A tryptophan, with its broad indole ring, sits on a helix of the energy transducer TonB from the Acinetobacter calcoaceticus/baumannii complex, among mostly charged and polar neighbours. This patch is the site addressed here by a nanobody (VHH) of 116 residues. Every structure and outcome described is a model's prediction, and none comes from experiment.

The target sequence is: MGPPLTIVEAEKYKQQYQKKIFKIWDVPPSSIGMSASVKVFLSDSGEIEQIIFLDKEDPKFKSSIEKAIWRASPFVLPSNPEVRKQVRKFNIKFVAK

The starting nanobody is: EVQLVESGGGQVETGGSLRLSCQASGSISSLHVLAWFRQRPGKEREFVATIFVEDDRITYGSSVKGRFTISRDNAKSTVYLQMNSLKPEDTAVYYCYALGDEDSSWGQGTQVTVSS

Structure prediction before any mutation:
């Protein structure tokens, strides 16, 4: 059985959030070659509740990512409650190139 | 790194008011985001209020909108949270957050307890 339609729809929203964030991200020149895995938690209104870095990161690299995520907020949430619940937590890997 | 110190927490009865202050060690006018978060007993930390410094856009969590007001005084390097019409559900540790060019910072937290 394929994934439920709500999961497919939720992944579409998460991809849009990631795209919005990456468009805004100003990569510091000192960060070229660094990467970070980040979990983002959203409120029911699409505002930032939590940003979790899975590993310790260089402060400037970390703050550039935090700035991008904050400036991309608020994120538009879908109307379907099951899809909303799923998109309120999403993962992003940042790679400074 | 900007250091942040919260104050103004305490115990208050339902319906009461408190004003939280967050003193920054440096200028807040050069930062990007100033915010308040809270952690209620047994719950994860949650969004309360935000100021985007560049354009003064302000947002509130749905459970506090209309009752809480975030503000700042650049001359005093201080962020405030005015909390009115307090409910027992507002009992939490409240944290100040700031995001700058080089770093982000959290305060140590200040306890707010709302008794019935």
């Amino acid at each position: 059985m394929g994934p439920p339609l709500t999961i497919v729809e939720a992944e579409k929203y998460k991809q849009q959030y990631q795209k919005k964030i990456f468009k805004i991200w100003d990569v510091p020149p000192s960060s070229i070659g660094m990467s970070a895995s980040v979990k983002v938690f959203l409120s029911d209104s699409g505002e930032i509740e939590q940003i979790i870095f899975l590993d310790k990161e260089d402060p400037k690299f970390k703050s550039s990512i935090e700035k991008a995520i904050w400036r991309a907020s608020p994120f538009v949430l879908p109307s379907n409650p099951e899809v909303r619940k799923q998109v309120r937590k999403f993962n992003i890997k940042f790679v400074a190139k | 790194e900007v250091q942040l110190v919260e104050s103004g927490g305490g115990q208050v009865e339902t319906g009461g008011s408190l004003r939280l202050s967050c003193q920054a060690s440096g200028s807040i006018s050069s930062l990007h985001v100033l915010a308040w978060f809270r952690q209620r007993p047994g719950k994860e930390r949650e969004f309360v209020a935000t100021i985007f410094v560049e354009d003064d856009r302000i947002t509130y969590g749905s459970s506090v909108k209309g009752r809480f007001t975030i503000s700042r005084d650049n001359a005093k390097s201080t962020v405030y949270l005015q909390m009115n019409s307090l409910k027992p559900e507002d009992t939490a540790v409240y944290y100040c957050y700031a995001l700058g060019d080089e770093d982000s910072s959290w305060g140590q937290g200040t306890q707010v307890t709302v008794s019935s």

Residues are numbered sequentially along each chain, without an antibody numbering scheme. In the starting complex the target's tryptophan, W70, is surrounded by the binder's V33 in CDR1, F37 in the framework, T50 and F52 in CDR2, and Y97 and L99 in CDR3. The binder's E54 and E102 form salt bridges with TonB R71 and K60 respectively, while framework residue F47 rests against TonB E47 and E49. Each mutant is made from the running best and compared with it, and its replacements are carried forward only if it improves on that design.

The replacement S104→D, in CDR3, is expected to hurt severely. The serine hydrogen-bonds to the target's E66, and with aspartate there the model cannot place the nanobody reliably. A likely cause is that a hydroxyl able to donate to the glutamate becomes a carboxylate that repels it.

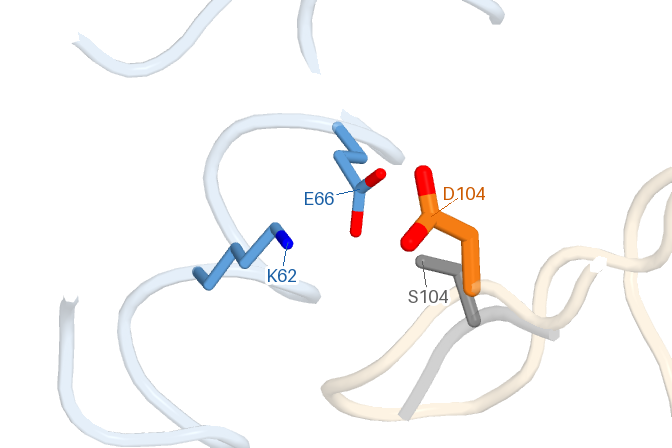
S104→D is laid onto the earlier pose near TonB K62 and E66, with the old side chain gray, the new one orange and target residues blue. Each close-up shows one of several predicted models, with close polar atoms joined by dashes; a bond that most other predictions lack is treated as absent in the text.

With L99→W, also in CDR3, the nanobody is far less likely to bind, by the model. The leucine lies along the target helix against S63, E66, K67 and W70, whereas the mutant has no dependable binding geometry. An indole is probably too large for a position already so closely surrounded.

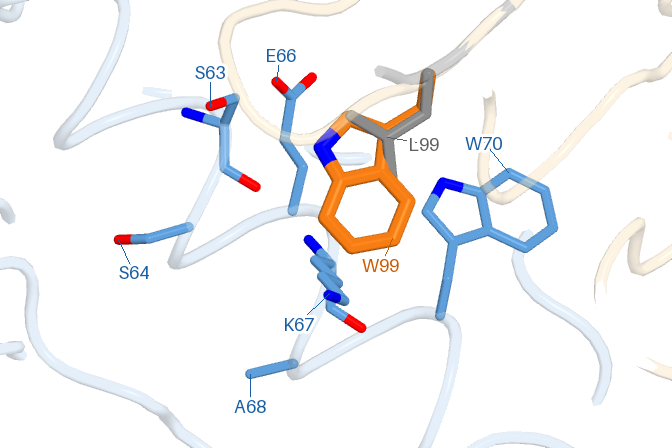
L99→W is laid onto the earlier pose beside TonB S63, S64, E66, K67, A68 and W70.

The double mutant V33→S/L99→M, spanning CDR1 and CDR3, is much less likely to bind, by the model. Both original side chains touch TonB W70, and no convincing complex emerges without them. Serine offers the ring less nonpolar surface and methionine is more flexible than leucine, but either or both could be responsible.

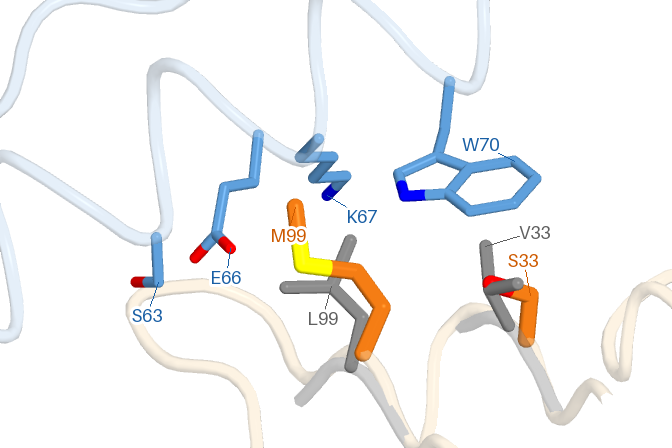
V33→S/L99→M is overlaid on the earlier pose with TonB S63, E66, K67 and W70.

Combining CDR2 and CDR3 replacements in E54→L/Y97→E is expected to hurt greatly. Leucine cannot keep the salt bridge to TonB R71, and glutamate displaces a tyrosine that both lies against and hydrogen-bonds to TonB W70. The mutant's placement is uncertain. The new charge may also be unwelcome near the target's E66, although these effects cannot be separated.

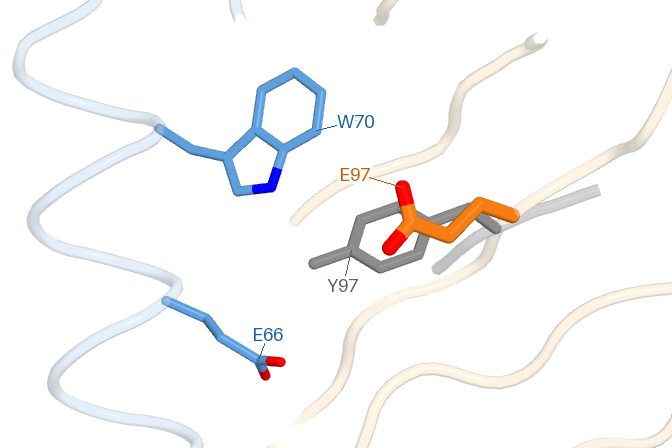
Y97→E is shown with TonB E66 and W70.

In CDR2, F52→L is expected to help, and this mutant becomes the running best. Leucine keeps the phenylalanine's contact with TonB W70. Elsewhere, the binder's R57 gains a hydrogen bond to the backbone of TonB R71, and the backbone of its D103 gains one to TonB S63, while its S104 loses the bond to TonB E66. The smaller side chain may let the nanobody settle differently on the helix.

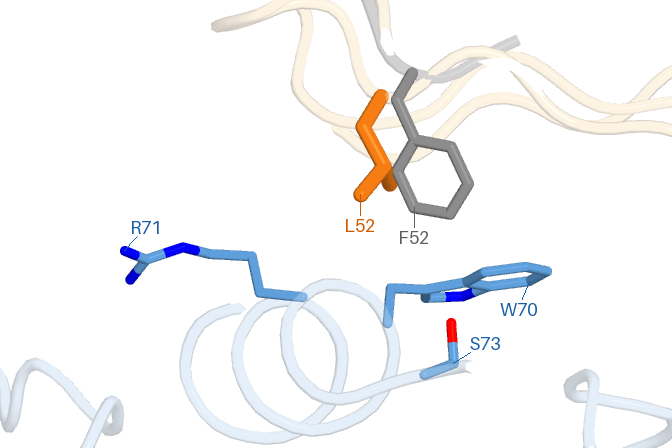
F52→L is shown beside TonB W70, R71 and S73.

The CDR3 mutant E102→G is less likely to bind, by the model. In the running best, the glutamate only grazes the target's P59 and S63. Glycine makes a backbone hydrogen bond to that serine, so the contacts alone do not explain the decline. Its conformational freedom may make the loop more costly to order.

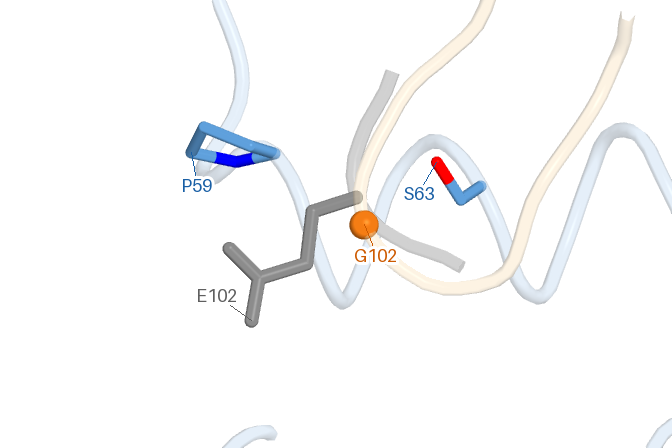
E102→G appears with TonB P59 and S63.

At the same position, E102→K is expected to make little difference. Lysine makes the same backbone hydrogen bond to TonB S63 as glycine does. Since reversing the charge is tolerated and removing the side chain is not, the position seems to depend more on backbone restraint than on electrostatics. The running best keeps E102.

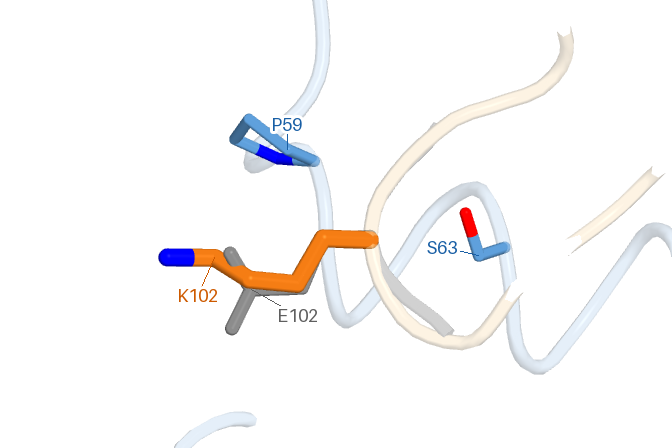
E102→K appears with TonB P59 and S63.

The CDR2 replacement R57→S leaves the nanobody about as likely to bind, by the model. Arginine hydrogen-bonds to the backbone of TonB R71 and S73, whereas serine has no lasting contact, and the binder's T59 also parts from TonB E47. The arginine's bonds may bring little net gain, as is common where water can satisfy the same groups.

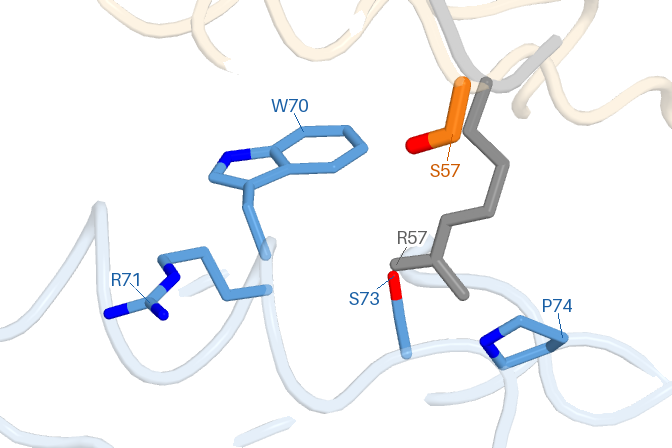
R57→S is drawn with TonB W70, R71, S73 and P74.

Together, H32→N/E102→G in CDR1 and CDR3 are expected to hurt badly. Asparagine rests against the target's K67 as histidine does, and glycine again bonds through its backbone to TonB S63. The loss exceeds that from E102→G alone, which suggests that asparagine adds a cost in this combination, though the contacts do not reveal why.

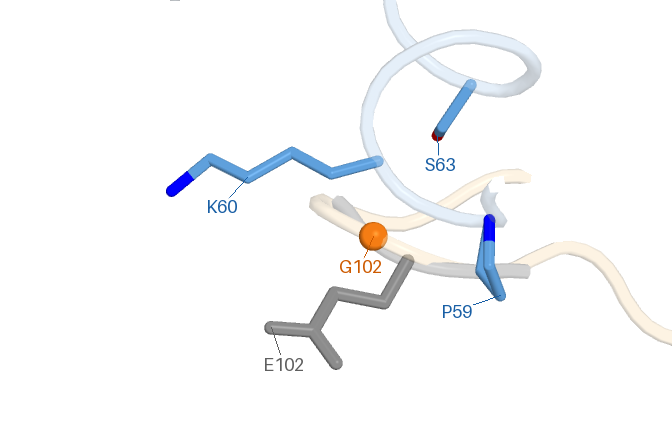
E102→G is drawn with TonB P59, K60 and S63.

By the model, the CDR3 mutant Y97→W/G100→Q is far less likely to bind. In the running best, the tyrosine lies against TonB W70 and the glycine just brushes TonB S63, but the mutant finds no trustworthy placement. Both replacements add bulk close to the helix, and glutamine also restricts the backbone more than glycine, so either might disturb the fit.

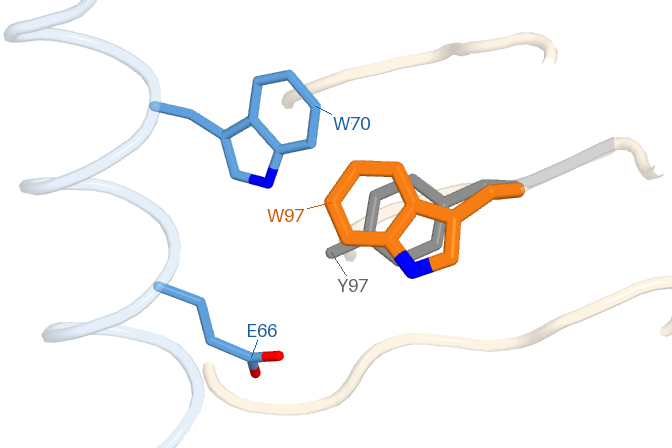
Y97→W is superimposed on the earlier pose beside TonB E66 and W70.

The replacement T50→I, in CDR2, is expected to hurt a great deal. Threonine touches the target's W70, and with isoleucine the model no longer settles on a complex. Extra hydrophobicity beside the indole is evidently not enough. The shape of this longer branched side chain may be unsuitable, but the contacts leave the cause open.

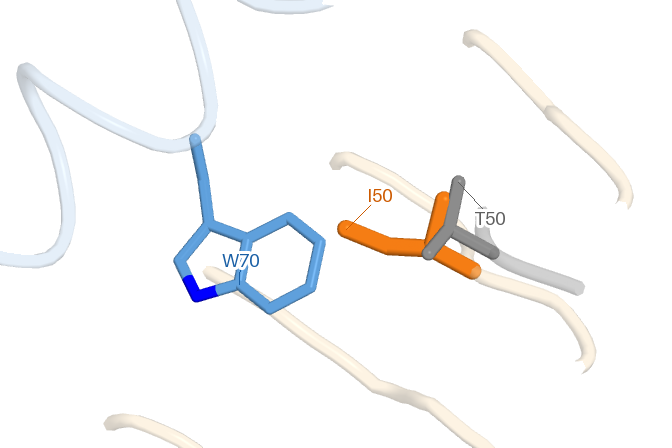
T50→I is shown next to TonB W70.

With R57→W, binding becomes much less likely, by the model. The arginine's hydrogen bonds to the backbone of TonB R71 and S73 give way to an ill-defined complex. Because serine gives up the same bonds without evident cost, the more plausible problem is fitting a large, rigid ring at this position.

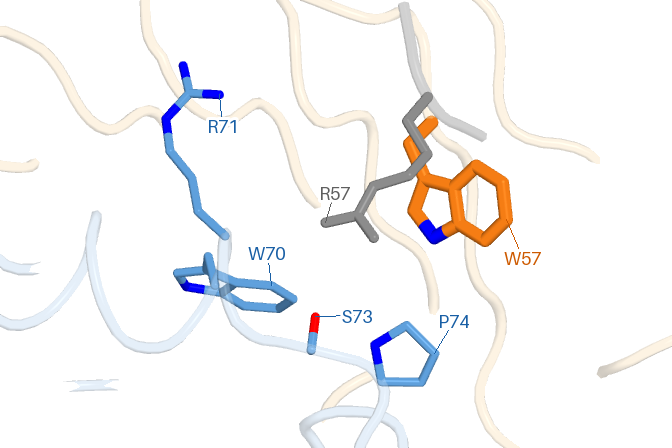
R57→W is shown with TonB W70, R71, S73 and P74.

Further along CDR2, T59→H is expected to help greatly, and it joins L52 in the running best. Threonine merely touches the target's E47, while histidine hydrogen-bonds to it and also reaches the target's loop residues S73 and P74. The binder's E54 gains a salt bridge with TonB K67 as well. An imidazole probably suits this spot because it offers both a donor for the carboxylate and a compact, flat face for the proline.

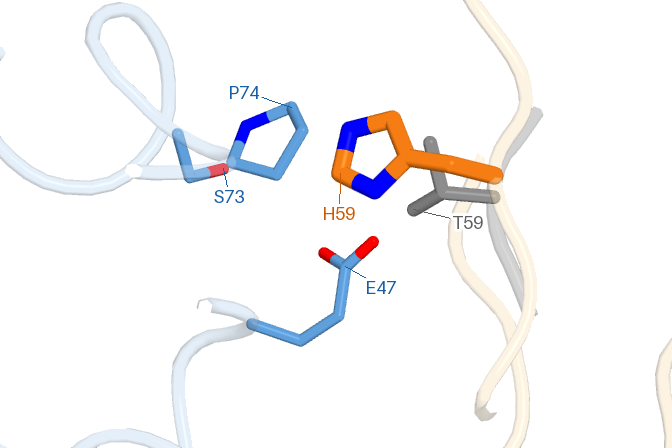
T59→H is seen among TonB E47, S73 and P74.

The mutant V33→L/H59→Y, altered in CDR1 and CDR2, is far less likely to bind, by the model. It enlarges both the valine that touches TonB W70 and the histidine that bonds to TonB E47, and no reliable arrangement results. Leucine may crowd the indole, or tyrosine may carry its donor beyond the glutamate; neither replacement is tested alone.

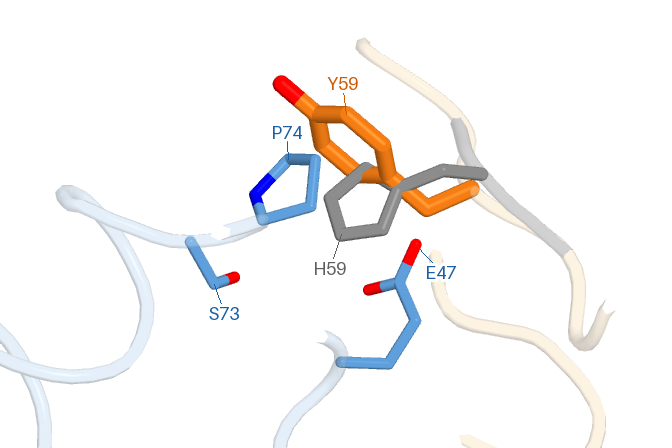
H59→Y is laid onto the earlier pose with TonB E47, S73 and P74.

The paired CDR2 replacements T50→F/L52→F are expected to help, and both pass into the running best. Beforehand, each position touches TonB W70. Afterwards F50 keeps that contact, while the restored F52 lies against TonB K67 and R71, and the binder's H59 loses touch with TonB S73. One flat ring may match the indole better than isoleucine could, leaving the other to cover the aliphatic stems of the basic residues. The gain belongs to the pair, since neither is isolated in this background.

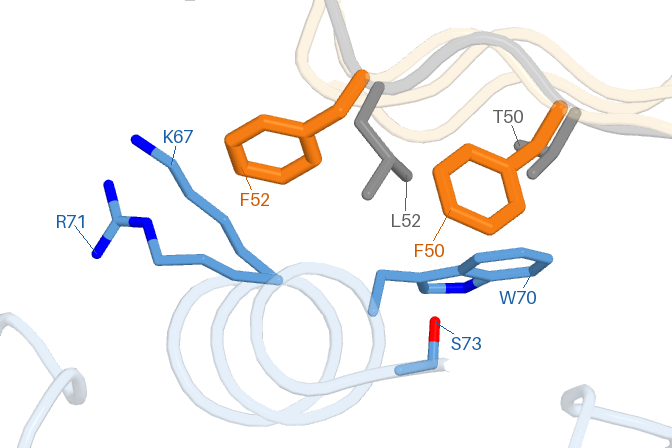
T50→F/L52→F is shown with TonB K67, W70, R71 and S73.

In CDR1, A35→L is expected to hurt severely. Alanine scarcely reaches TonB W70. Leucine presses against it, but the binder's V33 and Y97 lose their packing on that ring, and its H59 loses the hydrogen bond to TonB E47. New polar links form from binder D55, S62 and Y97 to target R71, E47 and E66 respectively, without making up the loss. The leucine seems to act as a wedge that shifts the interface.

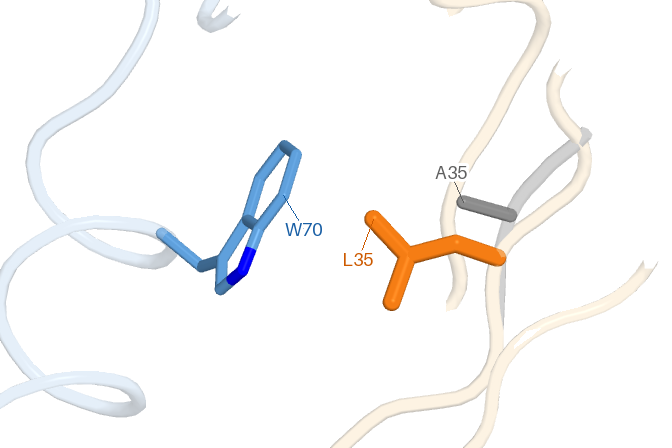
A35→L is drawn beside TonB W70.

The mutant H59→Q is less likely to bind, by the model. Glutamine still rests against the target's E47 and P74 but lacks the histidine's hydrogen bond to the glutamate. An amide can donate such a bond in principle, so the difference probably lies in how well the more rigid ring positions its donor.

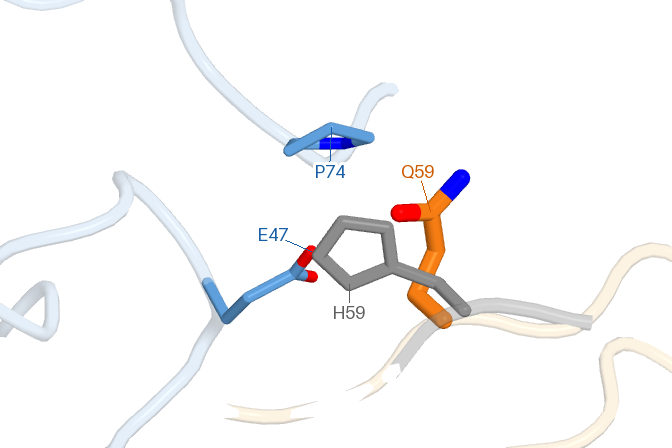
H59→Q appears beside TonB E47 and P74.

On its own, H32→N is expected neither to help nor to hurt appreciably, and it is not carried forward. Asparagine keeps the contact with TonB K67 and adds a hydrogen bond to it, which may simply replace one to water. Its apparent cost alongside E102→G thus seems to depend on that glycine or on the earlier background.

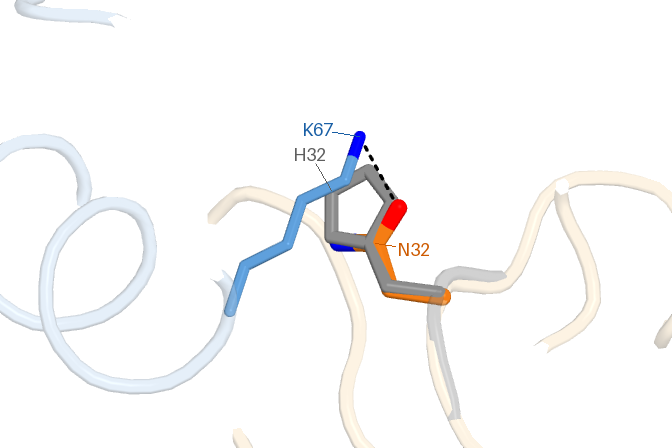
H32→N is shown with TonB K67.

At the same CDR1 position, H32→W makes binding far less likely, by the model. Histidine sits against the target's K67, and with tryptophan the nanobody cannot be placed with any assurance. Given that the smaller asparagine is tolerated in this background, lack of room is a reasonable explanation.

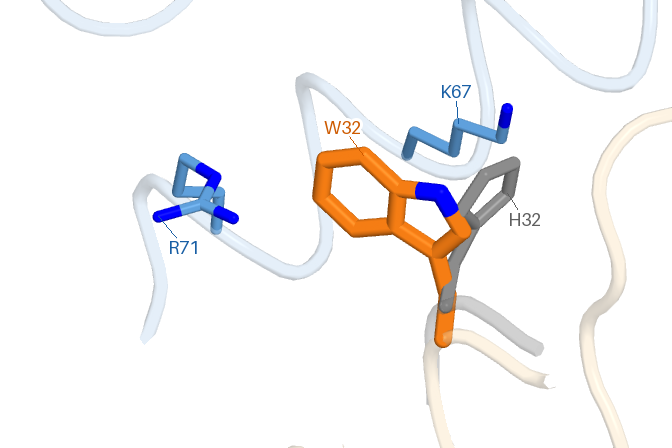
H32→W is shown with TonB K67 and R71.

The best design overall is the one produced by T50→F/L52→F. Because position 52 returns to phenylalanine, it differs from the start only by T50→F/T59→H. By the model it is far more likely to bind than the starting nanobody, and its interface is predicted with confidence.

Its sequence is: EVQLVESGGGQVETGGSLRLSCQASGSISSLHVLAWFRQRPGKEREFVAFIFVEDDRIHYGSSVKGRFTISRDNAKSTVYLQMNSLKPEDTAVYYCYALGDEDSSWGQGTQVTVSS

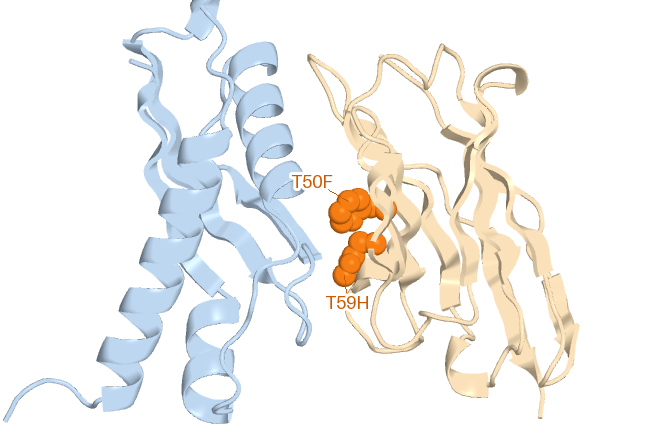
The whole final complex shows TonB in pale blue and the nanobody in pale orange, with side chains that differ from the start as orange spheres.

The predictions favor a binder that encloses TonB W70 in a closely fitted, largely aromatic pocket. The nanobody builds it from V33, F37, F47, F50 and Y97, with the tyrosine also supplying a hydrogen bond and a small alanine at position 35 apparently leaving room. Along the helix, the binder's L99 covers TonB E66 and K67, while its F52 lies against TonB K67 and R71 and its acidic E54 pairs with both. The clearest single gain is histidine at binder position 59, which bonds to TonB E47 and rests on TonB P74, a role that glutamine fills less well.

There is more latitude at binder positions 32, 57 and 102, which individually accept asparagine, serine and lysine respectively, though without benefit. The predictions disfavor tryptophan at binder positions 32, 57 and 99, leucine at 35, isoleucine at 50, glycine at 102, and an acidic residue at 104 facing TonB E66. Added contacts alone are a poor guide here, and the model prefers side chains whose shape preserves the packing around the target's tryptophan.